The target is a DUF4174 domain-containing protein from Bordetella.

Target sequence: MNFSRKILFLLAGWSLCAVAAARSPVIVDTYPPAKGGKAPQYTVDAETRRLDRRQLGMALAAVGKDKNRGVNTPVAVLIDPALSLTDINAVSRVVRQSGMKHVRYFVYQGDRSMVSEFVPSNPDSAFPRSRLESEMMAAPK

Starting minibinder sequence: MDEKFNKFKNLYKGFPDVVVKEVENAYKKFKKGKDKEEALSKLINAHYNILDKAVKEGKISDEQAKEIFAEAFKVFRELAKKYLQ

Modelled complex:
């Protein structure tokens, strides 16, 4: 079983949510910082060019403005578990701020052949984080 | 409690008892869940939320949280192999 089949299966579930137009989903892949580097890198739709976080935001905003794609294009963000939690939260913020409306996050199970979905927190809340997030995590309804 | 839970518990050695209880409760929910793919995703998210909170409260560093989460992923892989294949 290869990685592409697992991802395509997950994204196919979104077609039942009335994504009637046959839009190619956007795949955002993540890479931990190289040894000695300080920032993770990203790719969009298997392009070879590695982006930084600002460039990723710009690329996703451009997808939202593209008349053949638009903001309703599904986005899957594939998180490498070697990213720090700060980096996971930072990319989540950038993707949420891009204007794309249908974003799901997945984390790799080691060798990139399998993924598990998860929901990253919103790290840039203007509220006292520890209290608000504790209350939300203790009793989500 | 089984071997997998003991592995998780050891990752949180030194955390307050309330946090270790949260880890235990999350594991119990996974064991009880019928849809193991969904249950595993919720288990991963529970550990992420615990560690994210600890970093935001200044209780551990971002590097410590990354190390704990990476070790937890070894256990998540074992659970995936056991229950999802």
């Amino acid at each position: 079983m290869n990685f592409s089949r697992k991802i395509l299966f997950l994204l196919a579930g979104w077609s039942l949510c009335a994504v009637a137009a046959a839009r190619s989903p956007v795949i955002v892949d993540t890479y931990p910082p190289a040894k000695g580097g300080k920032a993770p890198q990203y790719t969009v739709d298997a392009e070879t060019r590695r982006l930084d976080r600002r460039q990723l935001g710009m690329a996703l905003a451009a997808v939202g403005k593209d008349k053949n794609r638009g903001v309703n294009t599904p986005v899957a963000v594939l998180i490498d578990p070697a990213l720090s939690l700060t980096d996971i939260n930072a990319v989540s913020r950038v993707v949420r701020q891009s204007g794309m409306k249908h974003v799901r996050y997945f984390v790799y199970q080691g060798d990139r052949s399998m993924v598990s979905e998860f929901v990253p927190s919103n790290p840039d809340s203007a509220f006292p984080r520890s209290r608000l997030e504790s209350e939300m995590m203790a009793a989500p309804k | 409690m089984d071997e997998k839970f003991n592995k998780f518990k050891n990752l949180y050695k030194g955390f307050p008892d309330v946090v270790v209880k949260e880890v235990e409760n999350a594991y119990k929910k996974f064991k009880k869940g019928k849809d193991k793919e969904e249950a595993l995703s919720k288990l991963i998210n529970a550990h992420y939320n615990i560690l994210d909170k600890a970093v935001k409260e200044g209780k551990i560093s971002d590097e410590q949280a990354k190390e704990i989460f990476a070790e937890a992923f070894k256990v998540f892989r074992e659970l995936a192999k056991k229950y999802l294949q």

All structures and outcomes here are computed predictions, with nothing measured in a lab.

## Step 1: Ser41 and Asn49

The binder receives histidine in place of Ser41 and threonine in place of Asn49, both on helix 3. Ser41 hydrogen-bonds to the backbone of target Glu117, while Asn49 has no lasting contact.

The modelled interface deteriorates sharply, leaving no reliable pose, and both replacements are dropped. Histidine may be too bulky beside that backbone, though either change could be responsible.

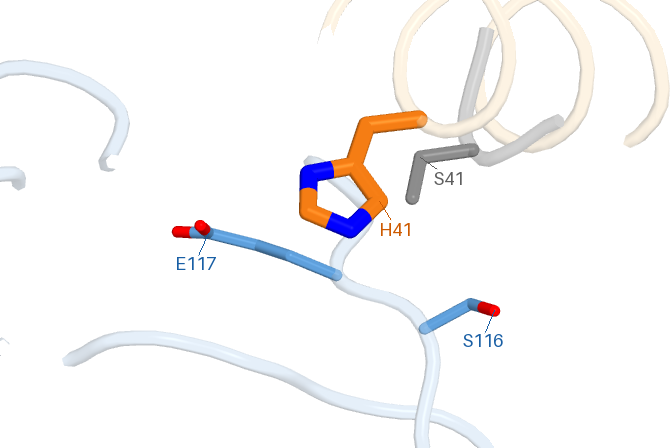
Histidine in place of Ser41 near target Ser116 and Glu117, with the old side chain gray, the new one orange and target residues blue. In every panel, a dashed line is a polar contact in that particular model; a bond that most other predictions lack is treated as absent in the text.

## Step 2: Glu57

Lysine in place of Glu57 reverses a helix 3 charge that has no regular partner on the target. Predicted affinity holds about level, and the working design keeps glutamate. Lysine finds no partner either, which probably explains the indifference.

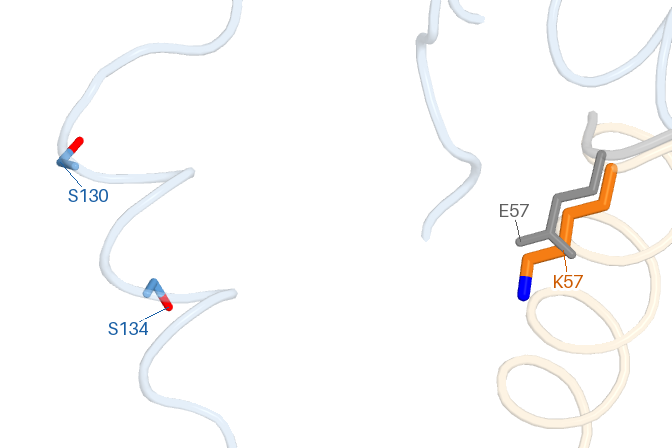
Lysine in place of Glu57, with target Ser130 and Ser134.

## Step 3: Lys56

Next comes serine in place of Lys56, a helix 3 residue that hydrogen-bonds to target Ser121. The variant ranks about the same and is not adopted. Serine loses the bond, but the pose shifts and binder Arg77 gains a salt bridge to target Asp111, possibly compensating.

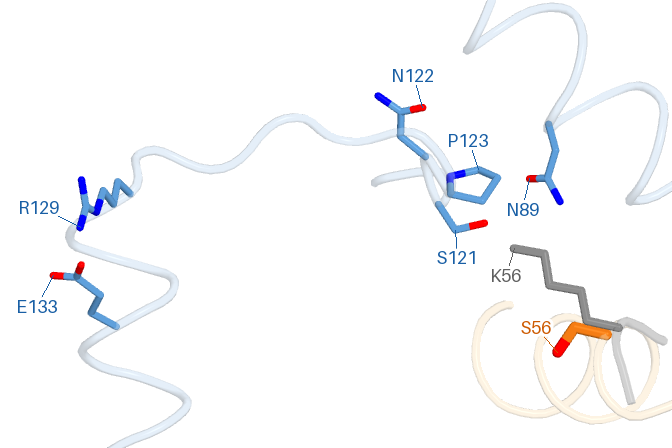
Serine in place of Lys56, with target residues including Asn89, Ser121 and Asn122.

## Step 4: Tyr48 and Asn49

Helix 3 takes threonine in place of Tyr48 and isoleucine in place of the unengaged Asn49. Tyr48 rests against target Leu85, Phe118 and Pro120 and hydrogen-bonds to Asn89 and Ser121.

Predicted affinity falls steeply, with no convincing placement, and the pair is discarded. Threonine likely cannot span the surface the ring covers, although its effect is not isolated.

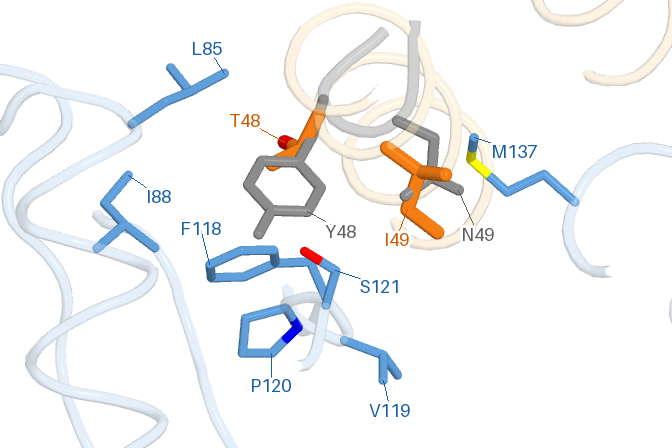
Threonine in place of Tyr48 and isoleucine in place of Asn49, overlaid on the earlier pose near target Leu85, Phe118 and Pro120.

## Step 5: Asn45 and Phe69

This step puts tyrosine in place of Asn45 and leucine in place of Phe69. On helix 3, Asn45 touches target Phe118 and Val119, hydrogen-bonding to the latter's backbone. On helix 4, Phe69 meets target Leu85.

The pair ranks far worse, gives no trustworthy pose and is set aside. Losing a compact amide suited to backbone bonding could matter, as could losing aromatic surface on helix 4.

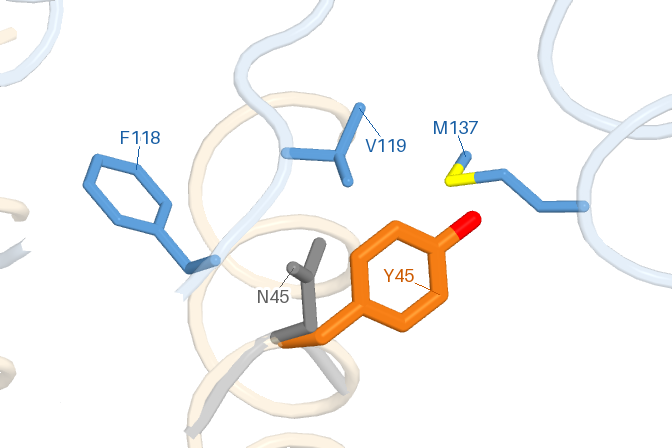
Tyrosine in place of Asn45, overlaid on the earlier pose near target Phe118, Val119 and Met137.

## Step 6: Ile44 and Asn49

Asparagine in place of Ile44 accompanies methionine in place of Asn49 on helix 3. Ile44 only grazes target Val107, Gln109 and Ser116, and Asn49 has no stable partner.

The predicted effect is strongly negative, the pose becomes uncertain, and neither stays. A polar amide may sit poorly near hydrophobic target Val107, but such light contacts do not settle the cause.

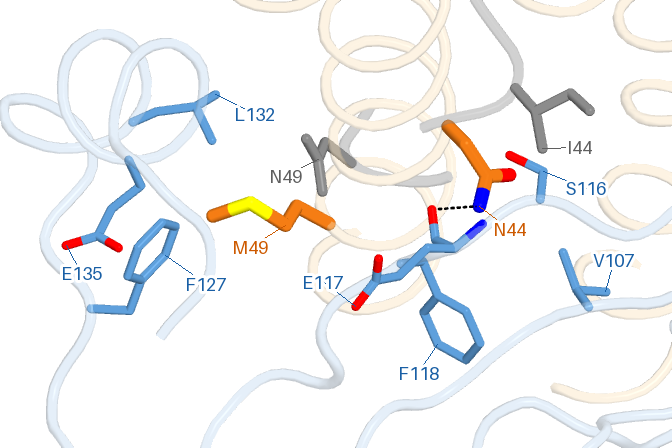
Asparagine in place of Ile44 and methionine in place of Asn49, with target residues including Val107, Ser116 and Phe118.

## Step 7: Asn45 and Phe76

Glutamine in place of Asn45 lengthens the amide that bonds to the backbone of target Val119. With it comes lysine in place of Phe76, a helix 4 residue brushing target Gln109.

The variant ranks worse, lacks a dependable pose and is dropped. Hydrogen bonds are sensitive to distance, so the extra methylene may misplace the amide, though the new charge could also contribute.

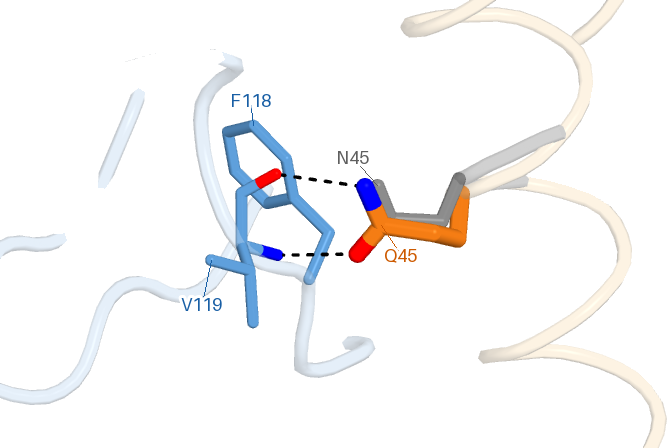
Glutamine in place of Asn45, with target Phe118 and Val119.

## Step 8: Asp52 and Arg77

The replacements are threonine in place of Asp52 and glutamine in place of Arg77. From helix 3, Asp52 hydrogen-bonds to target Asn89 and Ser121. From helix 4, Arg77 skims target Gln109 and Gly110.

Predicted affinity falls greatly, no clear pose emerges, and the working design stands. Threonine probably cannot reproduce the carboxylate's bonding, but the arginine's share is unknown.

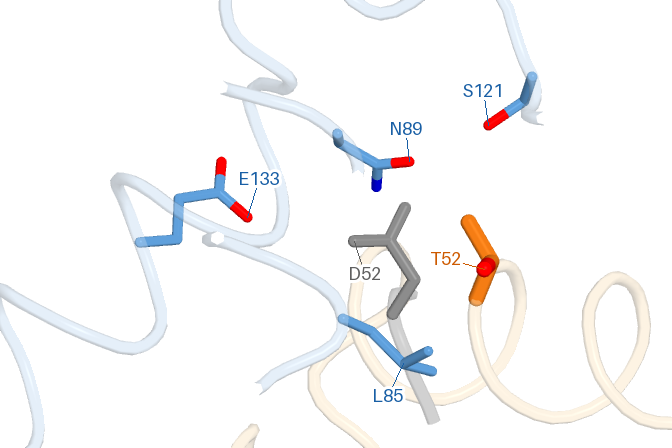
Threonine in place of Asp52, with target Leu85, Asn89, Ser121 and Glu133.

## Step 9: Ile44 and Phe73

Two side chains shrink, with valine in place of Ile44 and alanine in place of Phe73. Ile44 lightly touches target Val107, Gln109 and Ser116, while Phe73 on helix 4 lies against target Pro81, Val107 and Gln109.

The modelled interface improves, and both enter the working design. Val44 sits against target Ser116, Ala73 retains target Pro81, and binder Phe69 now also reaches target Pro81, Ile88 and Val107. Less bulk may let that ring settle onto the hydrophobic patch, outweighing the hydrogen bonds lost from binder Lys56 to target Ser121 and binder Asp62 to target Ser84.

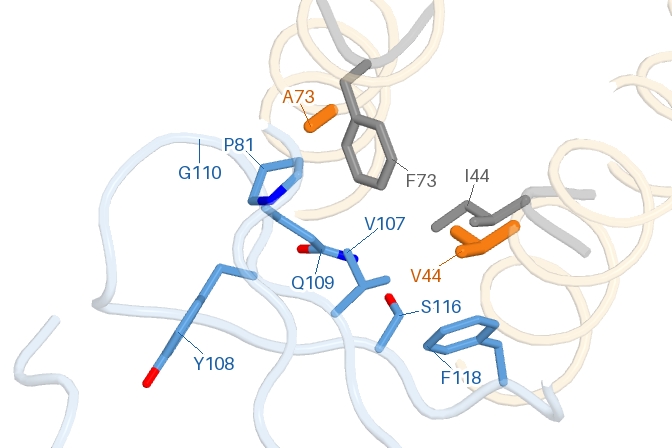
Alanine in place of Phe73 and valine in place of Ile44, with target residues including Pro81, Val107 and Ser116.

## Step 10: Ala65

Leucine in place of Ala65 enlarges a helix 4 residue touching target Leu85. It ranks far worse, with no credible pose, so alanine stays. The methyl group likely fills the available space already.

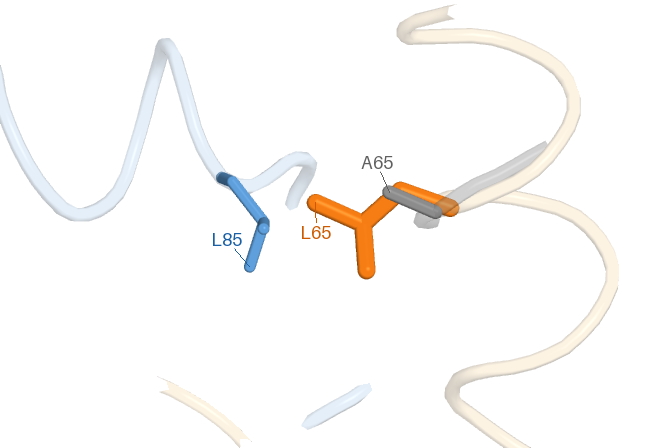
Leucine in place of Ala65, overlaid on the earlier pose beside target Leu85.

## Step 11: Asp62

Helix 4 takes serine in place of Asp62, which hydrogen-bonds to target Thr86. The modelled interface deteriorates severely, its pose is doubtful, and aspartate is retained. A shorter, neutral side chain may fail to hold this polar spot on the target helix.

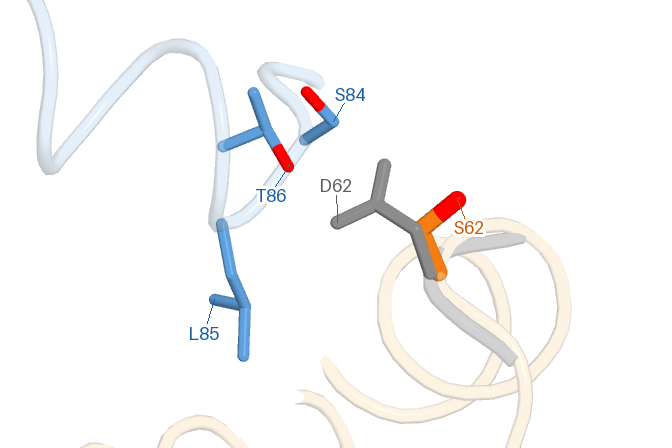
Serine in place of Asp62, overlaid on the earlier pose near target Ser84, Leu85 and Thr86.

## Step 12: Lys29 and Ala80

Arginine in place of Lys29 comes with asparagine in place of Ala80. Lys29 on helix 2 has no persistent target contact, while Ala80 on helix 4 touches target Met114.

Predicted affinity rises, and both are carried forward. Asn80 lies against target Gln109 and hydrogen-bonds to it, as binder Phe76 loosens from that residue. Binder Asp62 regains its bond to target Ser84. Since Arg29 remains unengaged, the amide pairing is the likelier cause, though it is not tested alone.

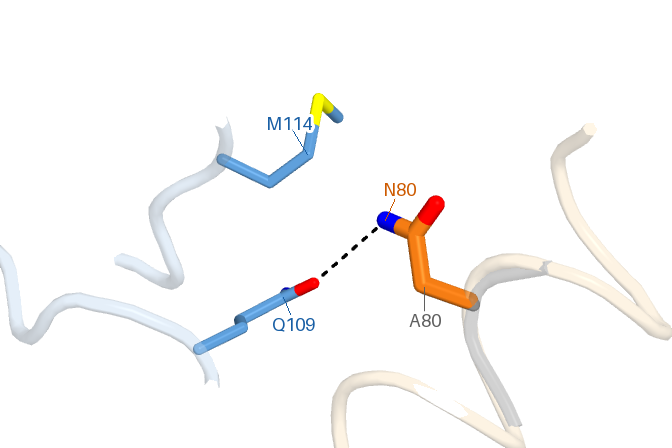
Asparagine in place of Ala80, with target Gln109 and Met114.

## Step 13: Lys66 and Phe69

Helix 4 receives isoleucine in place of Lys66, which touches target Ser84, and glutamine in place of Phe69, which covers target Pro81, Leu85, Ile88 and Val107.

The predicted effect is heavily negative, the binder cannot be placed reliably, and the pair is rejected. Glutamine plausibly suits that nonpolar patch poorly, although isoleucine may add to the loss.

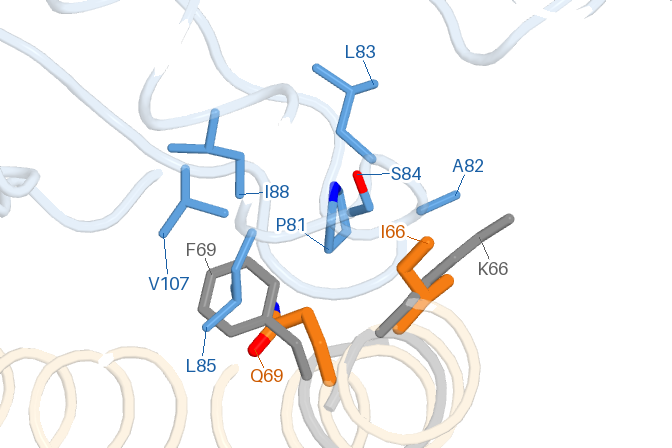
Isoleucine in place of Lys66 and glutamine in place of Phe69, overlaid on the earlier pose near target Pro81, Ser84, Leu85 and Val107.

## Step 14: Phe76

Tryptophan in place of Phe76 enlarges a helix 4 ring that only brushes target Gln109. This variant ranks better and becomes the working design. Trp76 rests on target Val107, and binder Ala73 gains a backbone-to-backbone hydrogen bond with target Gly110. The larger indole apparently reaches hydrophobic surface that phenylalanine misses.

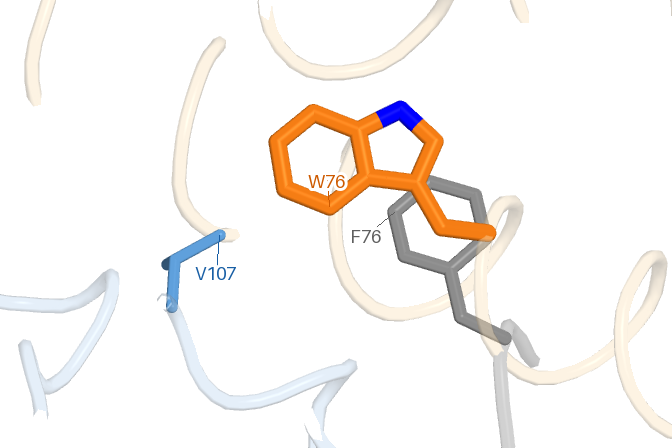
Tryptophan in place of Phe76, with target Val107.

## Step 15: Glu38

Lysine in place of Glu38 flips the charge of a helix 3 residue without a stable target contact. Predicted affinity falls, so glutamate remains. Lysine is equally unengaged, and the contacts do not explain the result.

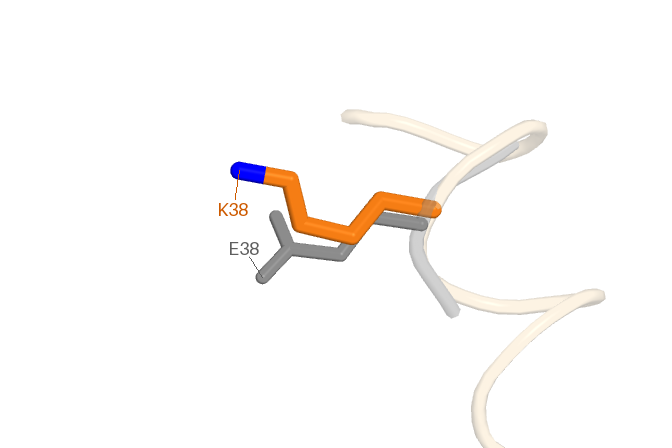
Lysine in place of Glu38, with no target residue near enough to draw.

## Step 16: Tyr48

Phenylalanine in place of Tyr48 removes only a hydroxyl. The tyrosine lies against target Leu85, Phe118, Pro120 and Ser121 and hydrogen-bonds to Asn89 and Ser121.

The modelled interface deteriorates, and tyrosine is kept. Phe48 preserves the packing and adds target Ile88, but the hydrogen bonds vanish, as does the one from binder Lys56 to target Ser121. Extra packing seemingly cannot repay that polar network.

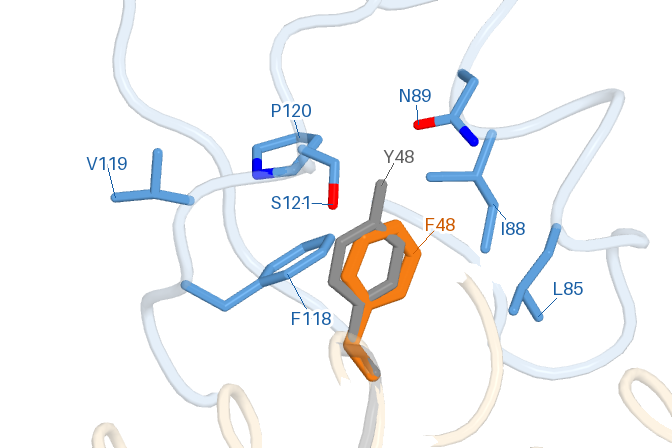
Phenylalanine in place of Tyr48, with target residues including Ile88, Asn89, Phe118 and Ser121.

## Step 17: Tyr48 again

Glutamine in place of Tyr48 puts a flexible amide where the aromatic side chain covers target Leu85, Phe118 and Pro120 and bonds to Asn89 and Ser121. It ranks far worse, yields no convincing pose and is dropped. Beside the milder loss with phenylalanine, this suggests that the ring provides the foundation and the hydroxyl adds to it.

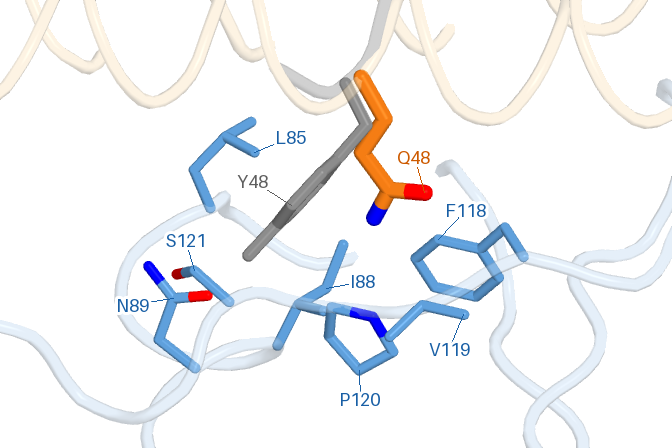
Glutamine in place of Tyr48, overlaid on the earlier pose near target Leu85, Asn89, Phe118 and Ser121.

## What the predictions favor

The best design is the one from step 14. It carries Arg29, Val44, Ala73, Trp76 and Asn80 and ranks far better than the start.

Final sequence: MDEKFNKFKNLYKGFPDVVVKEVENAYKRFKKGKDKEEALSKLVNAHYNILDKAVKEGKISDEQAKEIFAEAAKVWRELNKKYLQ

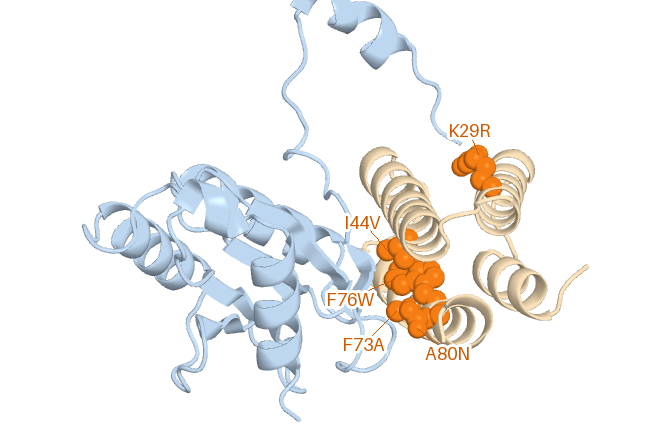
The final complex, with the target pale blue, the binder pale orange and side chains that differ from the start as orange spheres.

Binder helices 3 and 4 carry the modelled interface. The predictions favor aromatic rings over the target's hydrophobic surface: binder Tyr48 on Leu85, Phe118 and Pro120, binder Phe69 on Pro81, Leu85, Ile88 and Val107, and binder Trp76 on Val107. Beside the rings they favor compact nonpolar residues, namely Ala65 and the jointly tested Val44 and Ala73.

Around this core, the favored design uses short polar side chains. Binder Ser41 and Asn45 bond to the target backbone at Glu117 and Val119, Asp52 to target Asn89 and Ser121, Asp62 to target Ser84 and Thr86, and Asn80 to target Gln109. Of these, only Asp62 is tested alone.

Single replacements argue against removing the ring or hydroxyl of binder Tyr48, enlarging Ala65, trimming Asp62 to serine or reversing the charge of Glu38. Paired replacements suggest, less firmly, avoiding polar residues at binder positions 44 and 69 and larger ones at 41 and 45.